The target is an acyl-CoA thioesterase from Aerococcaceae, a type of enzyme that hydrolyzes the thioester bond between an acyl group and coenzyme A. The site is the edge of a beta strand, together with the loops and helices beside it.

Target sequence: MIFEYEHLIQFYETDAMRIVHHSNYLRWFEEARLVWLSDIGYSYKQMEDEGIMIPVLSAQAEYKQMLAFGSTAIIRLRISHFTPVRMTVEYKVYNKETGDLTTTGSTSHCFLDAETQRPLSLKRKHPDILAAFEKAQADSKED

The starting design is a 65-residue minibinder: QFIDDLKYEYTYNLTDSKDENAPPGVTVVILSLFPLSEKEVEKEAKRLAKKNGLKRAFIRTEKRN

Co-folded model of the target and the binder:
Amino acid sequence: MIFEYEHLIQFYETDAMRIVHHSNYLRWFEEARLVWLSDIGYSYKQMEDEGIMIPVLSAQAEYKQMLAFGSTAIIRLRISHFTPVRMTVEYKVYNKETGDLTTTGSTSHCFLDAETQRPLSLKRKHPDILAAFEKAQADSKED
Amino acid sequence: QFIDDLKYEYTYNLTDSKDENAPPGVTVVILSLFPLSEKEVEKEAKRLAKKNGLKRAFIRTEKRN
Repeated sequence: MIFEYEHLIQFYETDAMRIVHHSNYLRWFEEARLVWLSDIGYSYKQMEDEGIMIPVLSAQAEYKQMLAFGSTAIIRLRISHFTPVRMTVEYKVYNKETGDLTTTGSTSHCFLDAETQRPLSLKRKHPDILAAFEKAQADSKED
Repeated sequence: QFIDDLKYEYTYNLTDSKDENAPPGVTVVILSLFPLSEKEVEKEAKRLAKKNGLKRAFIRTEKRN
């Protein structure tokens, strides 16, 4: 199953020419991740309550075609790499109205113990969460 | 989980033009928690330009703080 997040482009996200400023795509990636976590059954709030933080180590975006006010962005998200200690998420941003692929991106993450802020492996302490992420990764491969 | 925690921004303006002020064909932005070495930046610039079928990259580095 492919995860999609729909974002209606807002006027305040654009410059005087009505073109979306590139920084907003990274915020859309964050929004998509938060909704995706909730969709797989482990919202970010639940992850924190269970003592897990998921910081971003790096983010990347390639801007191939502009998006403008008046359009809707469709963000497709998948887990491209996953281990009990690391996760990479890949994104594709489409113009809903034209179907064009406009932007690609990725973010990389690790897992930290929320109390100690030390690296954490999901394998020993959180086998249910590990299984949910592995299932979500497997489900996205049908593309 | 927070993009604003990433302190180092690398903008690669990929282009066939020798004029760094000309509009780029493709822009790539990479954010990182730690600074990248000069070698890593140059290697990535070459990789991105080749991947996108463009001759060169003009690189801008900023610390976001």

Every structure and outcome here is computed rather than measured, with each effect judged by comparing predicted interfaces. Target residues are always labeled as such, and all others belong to the binder.

At the start, the binder's second strand runs alongside the target's strand. T27, V29, L31 and the loop residue L33 make backbone hydrogen bonds with target Y63, A61, A59 and L57, respectively. The binder's N-terminal loop lies against the target's helices, and K51, on the binder's helix, forms a salt bridge with target E62. Each step alters the working design, meaning the best one so far, and is compared with it.

The first step is L31I, in the pairing strand, where the leucine side chain rests against target L26. The result is a large predicted loss, and the variant cannot be placed on the target with confidence. Isoleucine is just as big and greasy as leucine but branches closer to the backbone, so shape probably matters here. Leucine stays.

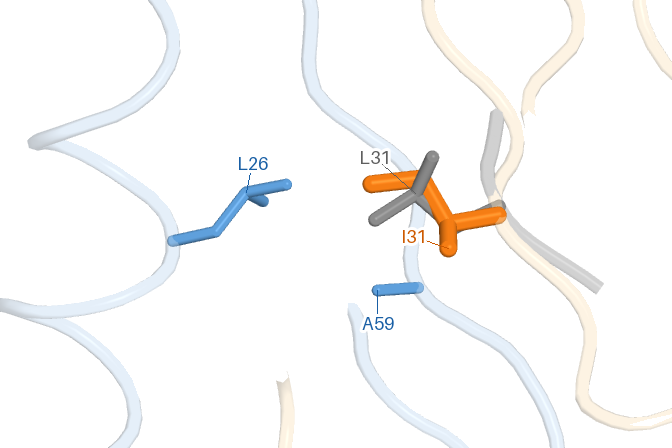
L31I beside target L26 and A59, with the old side chain in gray, the new one in orange and target residues in blue. Throughout, dashed lines are the polar contacts of just the one model drawn; only those that persist from model to model count as bonds in the text.

Next, E44A shortens a glutamate on the binder's helix that only grazes target Q60. This variant is predicted to bind worse and is dropped. Its position on the target is uncertain, and so faint an original contact does not explain the loss.

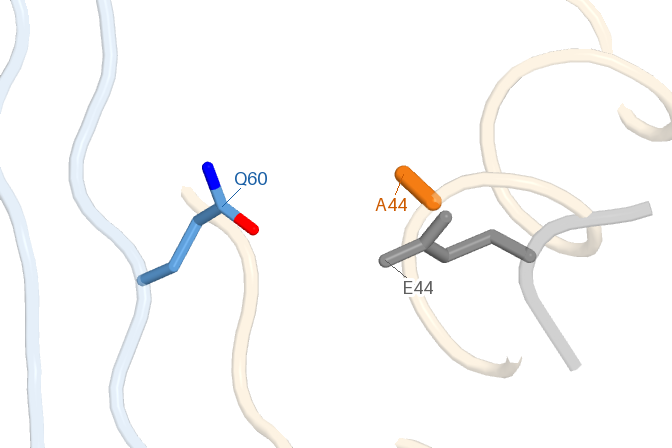
E44A, shown with target Q60.

E44L and R47H then change the same helix together, replacing two charged residues that each brush target Q60. The pair is predicted to bind far worse, with no reliable bound arrangement. Glutamate and arginine three positions apart can stabilize a helix, which might account for both losses involving E44, but the two substitutions cannot be judged separately. Neither is kept.

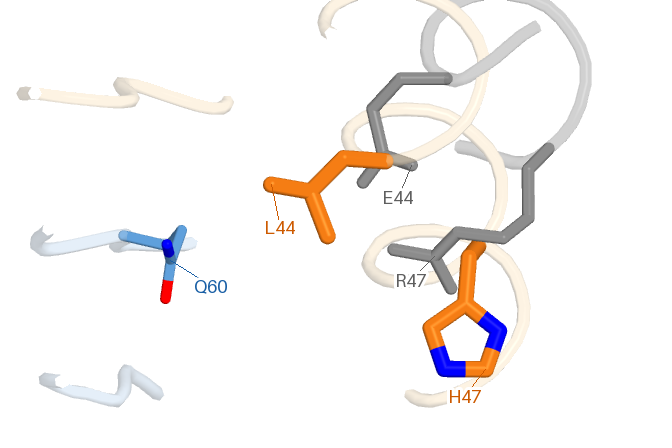
E44L and R47H near target Q60.

V29W puts tryptophan in the middle of the pairing strand, where valine bonds to the backbone of target A61 and leans on target Y63. A predicted loss follows, so valine remains. The new contacts are uncertain, though the bulky indole may simply need more room than the paired strands leave.

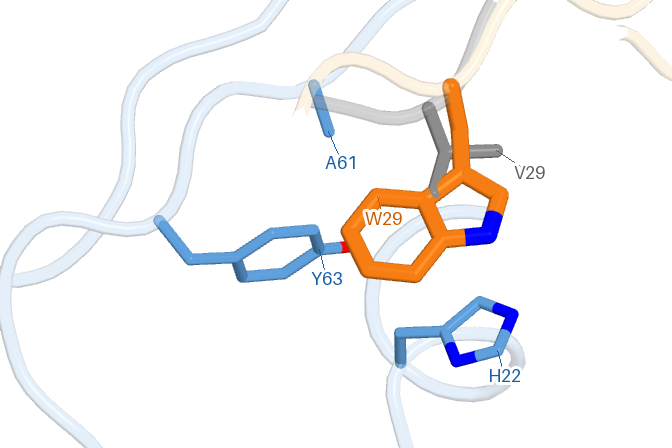
V29W with target H22, A61 and Y63.

Back on the helix, L48A trims a leucine that lightly touches target Q60 and E62. Predicted binding gets worse, and the substitution is set aside. Alanine still grazes target E62, and N52 gains a hydrogen bond to target K64. The contacts offer no clear cause, although leucine may help support the binder's own fold.

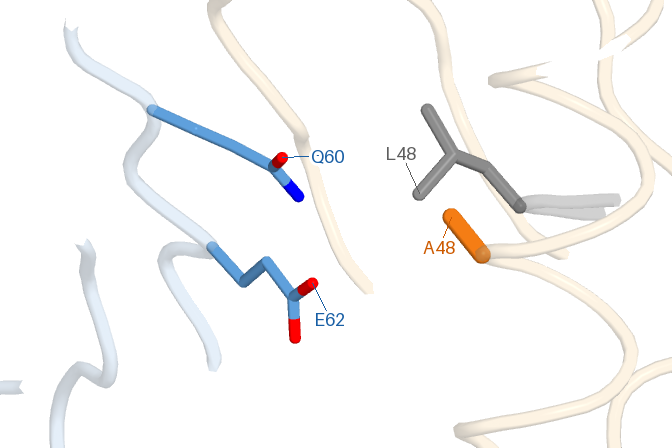
L48A alongside target Q60 and E62.

L6Q changes a leucine in the N-terminal loop that nestles against target V56, L57, S58 and A59. The predicted loss is large, and no dependable complex emerges. A polar amide is probably a poor replacement for a hydrocarbon here, since burying it costs hydrogen bonds to water. L6 is retained.

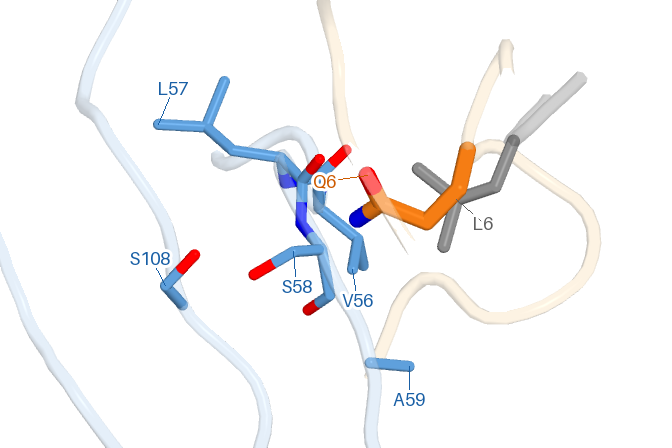
L6Q, overlaid on the earlier design's pose, with target V56, L57, S58, A59 and S108.

Just past the pairing strand, L33P replaces a leucine that both contacts target L57 and bonds to its backbone. The variant is predicted to bind worse and is discarded, its placement unresolved. Proline has no backbone NH to donate and restricts the chain's angles, so it may distort the end of the strand as well as removing leucine's packing.

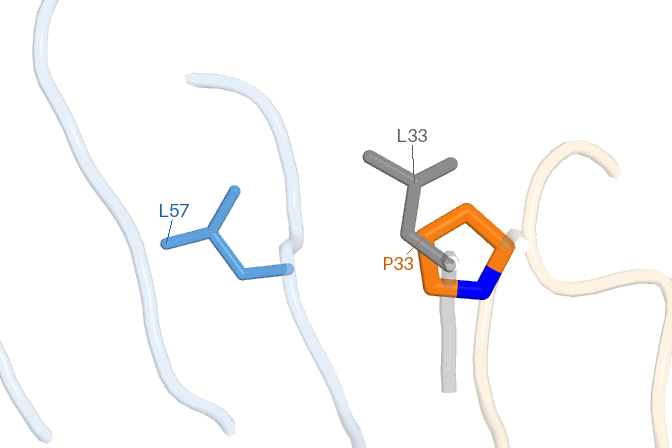
L33P next to target L57.

One position earlier, S32K lengthens a serine that only skims target L57 and S58. This brings a predicted gain, and K32 enters the working design. Lysine now lies against target S58. No new salt bridge appears, so the benefit may come from the reach of its hydrocarbon stem more than from its charge.

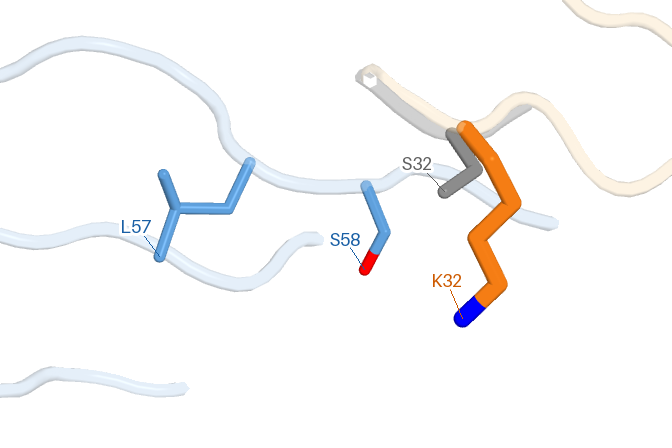
S32K with target L57 and S58.

Q1W alters the binder's first residue, which in the current working design sits against target Y44. Predicted binding is essentially unchanged, so glutamine stays. Yet tryptophan touches target R33, L34, W36, L37, Y44, I54 and H109, and its backbone bonds to target R33 and I54. F2, I3 and L31 also gain contacts, while L33 loses its backbone bond to target L57. The rearrangement may cost as much as it earns, a reminder that more contacts need not mean better predicted binding.

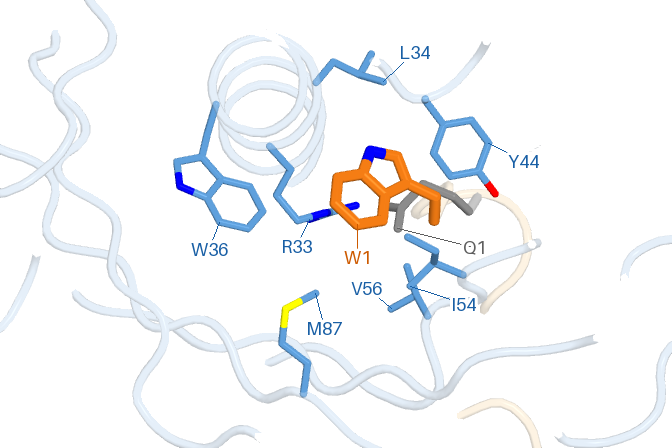
Q1W among target R33, L34, W36, Y44, I54, V56 and M87.

G25P falls in the loop leading into the pairing strand, at a glycine with no consistent target contact. The design is predicted to bind better, and P25 is carried forward. Proline only brushes target Y63 and K64, while N52 picks up a hydrogen bond to target E62. Exchanging the most flexible residue for the most constrained one plausibly holds the loop in a shape suited to pairing.

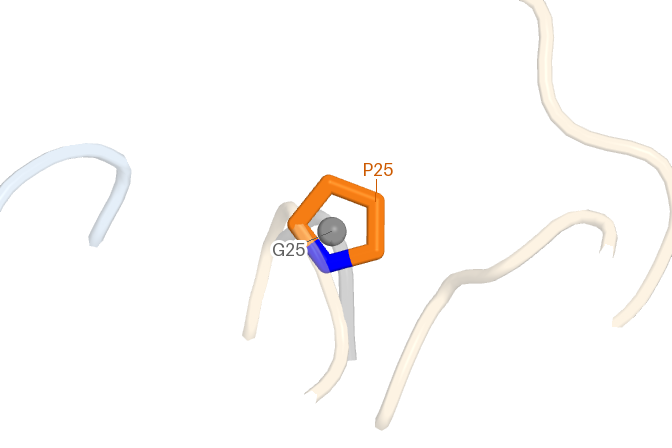
G25P, with no target residue near enough to be drawn.

V28Q replaces a strand valine that rests on target E62. It produces a large predicted loss and is rejected. There is no trustworthy bound structure to inspect, but valine favors beta strands, and flexible glutamine may give up that support without forming a useful interaction in return.

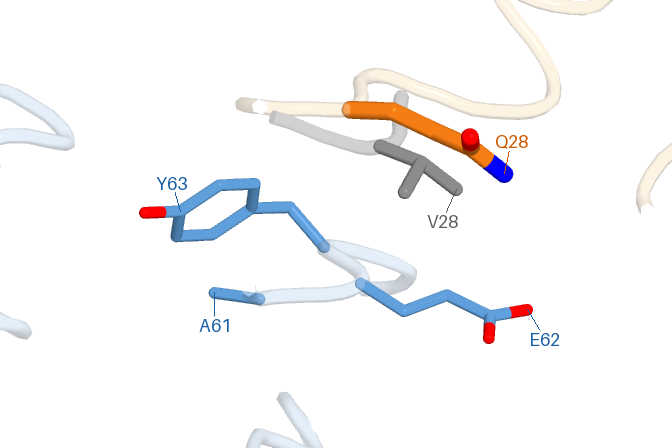
V28Q, overlaid on the earlier design's pose, with target A61, E62 and Y63.

Next door, T27M changes a threonine whose contact at this stage is a backbone hydrogen bond with target Y63. The outcome is a predicted gain, and M27 joins the working design. Methionine preserves that bond and adds packing against target H22 and Y63. Its long, pliable, sulfur-containing side chain probably fits these aromatic rings better than short threonine can.

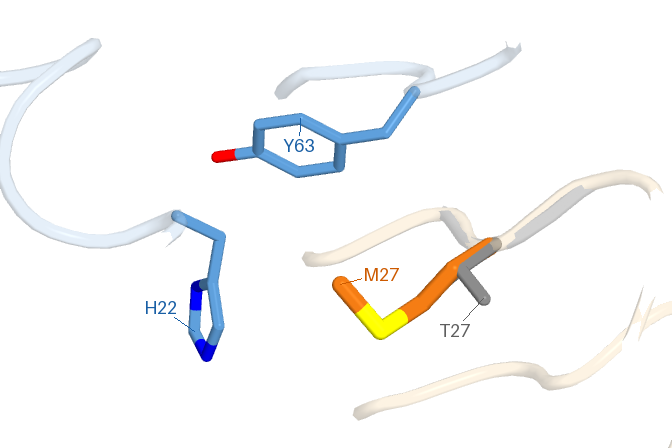
T27M beside target H22 and Y63.

L31A cuts back the leucine that contacts target L26 and pairs with target A59. The variant is predicted to bind worse, so leucine stays again. Alanine keeps the backbone bond but no longer reaches target L26, and new hydrogen bonds from Q1 to target R33 and from I3 to target E30 do not make up the difference. Together with L31I, this suggests that the position needs both leucine's reach and its shape.

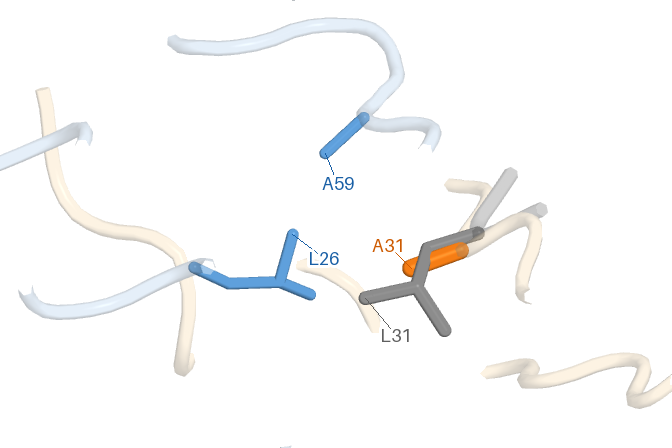
L31A with target L26 and A59.

I3N and V28H arrive together, replacing a loop isoleucine that touches target L26 and the strand valine against target E62. The combination is predicted to bind better, and both are kept. N3 hydrogen bonds to the backbone of target L26, while H28 bonds to target Q60 and E62 and still packs against the latter. Meanwhile, V29 loses contact with target H22, K32 comes away from target S58, and the salt bridge from K51 to target E62 disappears.

The new hydrogen bonds may outweigh those losses, though neither substitution can be credited alone. Given the result with V28Q, polarity by itself seems insufficient at position 28, and histidine's rigid ring may present its polar atoms more suitably.

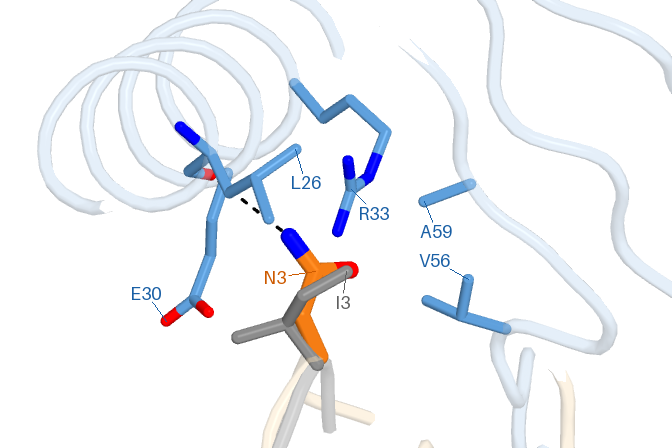
I3N with target L26, E30, R33, V56 and A59.

F2I swaps an aromatic residue for a branched one in the N-terminal loop, where phenylalanine lies against target E30. Predicted binding stays about level, and F2 is retained. Isoleucine makes the same contact, which suggests that the ring is dispensable.

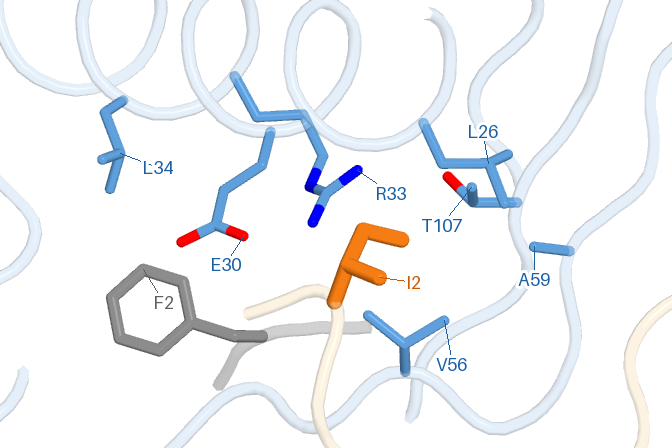
F2I with nearby target residues, including L26, E30, R33 and L34.

V29A shrinks the strand valine that pairs with target A61 and touches target Y63. It is predicted to bind far worse, with no convincing placement, and is not adopted. Alanine offers less packing surface and a weaker preference for strands. Since tryptophan also loses here, a compact, branched side chain appears to suit the position.

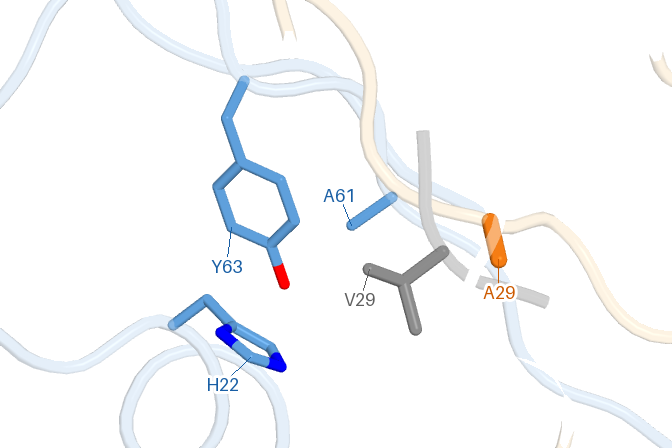
V29A, overlaid on the earlier design's pose, with target H22, A61 and Y63.

F2W enlarges the phenylalanine that contacts target E30. There is no appreciable predicted change, so the working design stands. Tryptophan settles against target Y44 instead, and K51 regains its salt bridge with target E62. This end of the binder seems able to accommodate different hydrophobic residues about equally well.

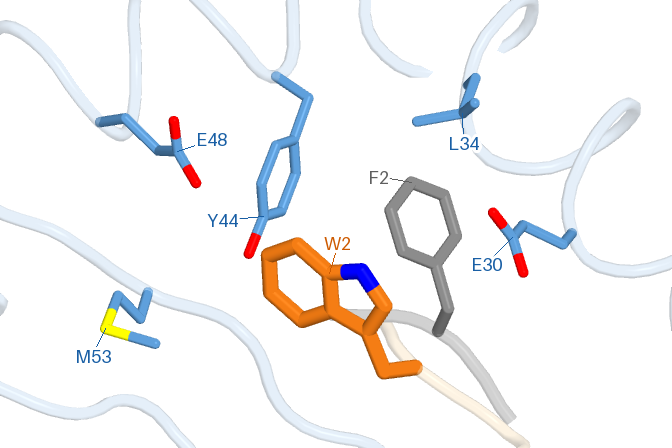
F2W with target E30, L34, Y44, E48 and M53.

M27H and L48N replace the methionine lying against target H22 and Y63 and the helix leucine that grazes target E62. Together they give a large predicted loss, and both are dropped. H27 keeps its backbone bond and packing with target Y63 but loses target H22, while N48 still only skims target E62. Elsewhere, N3 gains packing with target L26 and K32 with target S58. The missing contact with target H22 may contribute, but L48A already suggests that removing that leucine is costly, so either substitution could be responsible.

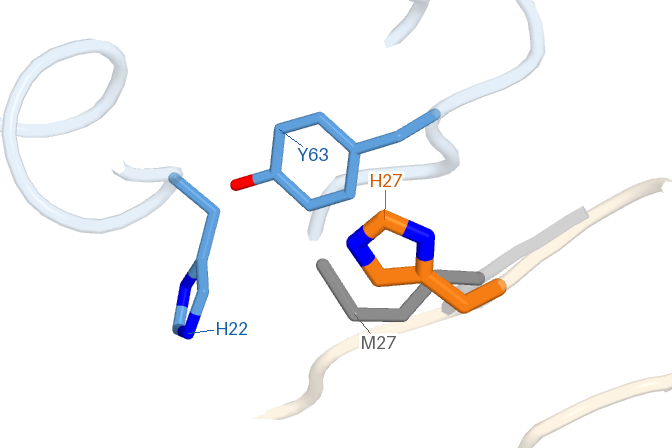
M27H beside target H22 and Y63.

The best design overall carries I3N, G25P, T27M, V28H and S32K, and is predicted to bind far better than the start, with a confidently modeled interface.

Final sequence: QFNDDLKYEYTYNLTDSKDENAPPPVMHVILKLFPLSEKEVEKEAKRLAKKNGLKRAFIRTEKRN

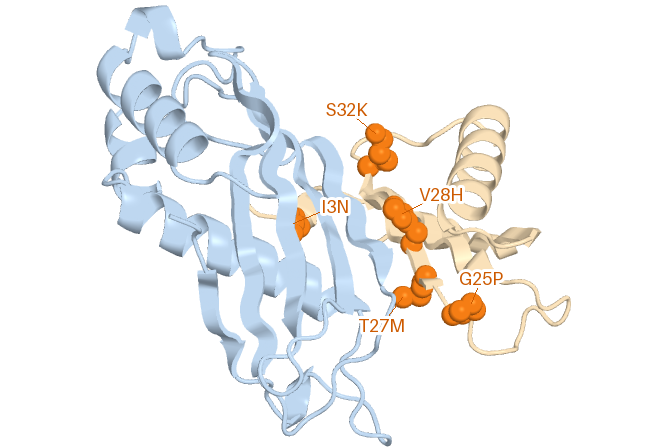
The whole final complex, with the target in pale blue, the binder in pale orange and the side chains that differ from the start as orange spheres.

For this target, the predictions favor a binder strand that pairs with target A59, A61 and Y63 and carries closely fitted side chains. That means a long, flexible hydrophobic residue at 27 to reach target H22 and Y63, a compact valine at 29, and leucine at 31 against target L26 and A59. On the strand's other face, histidine at 28 bonds to target Q60 and E62, and is favored in combination with asparagine at 3. Around the strand, the predictions favor leucine at 6 against target V56 through A59, proline at 25 and lysine over serine at 32. Extra bulk at positions 1 and 2 brings no predicted benefit.

The changes to avoid, by the same predictions, are glutamine at 6 or 28, a much larger or smaller residue at 29, a shortened or beta-branched one at 31, and proline at 33. The helix residues E44 and L48 are also best preserved, however lightly they touch the target.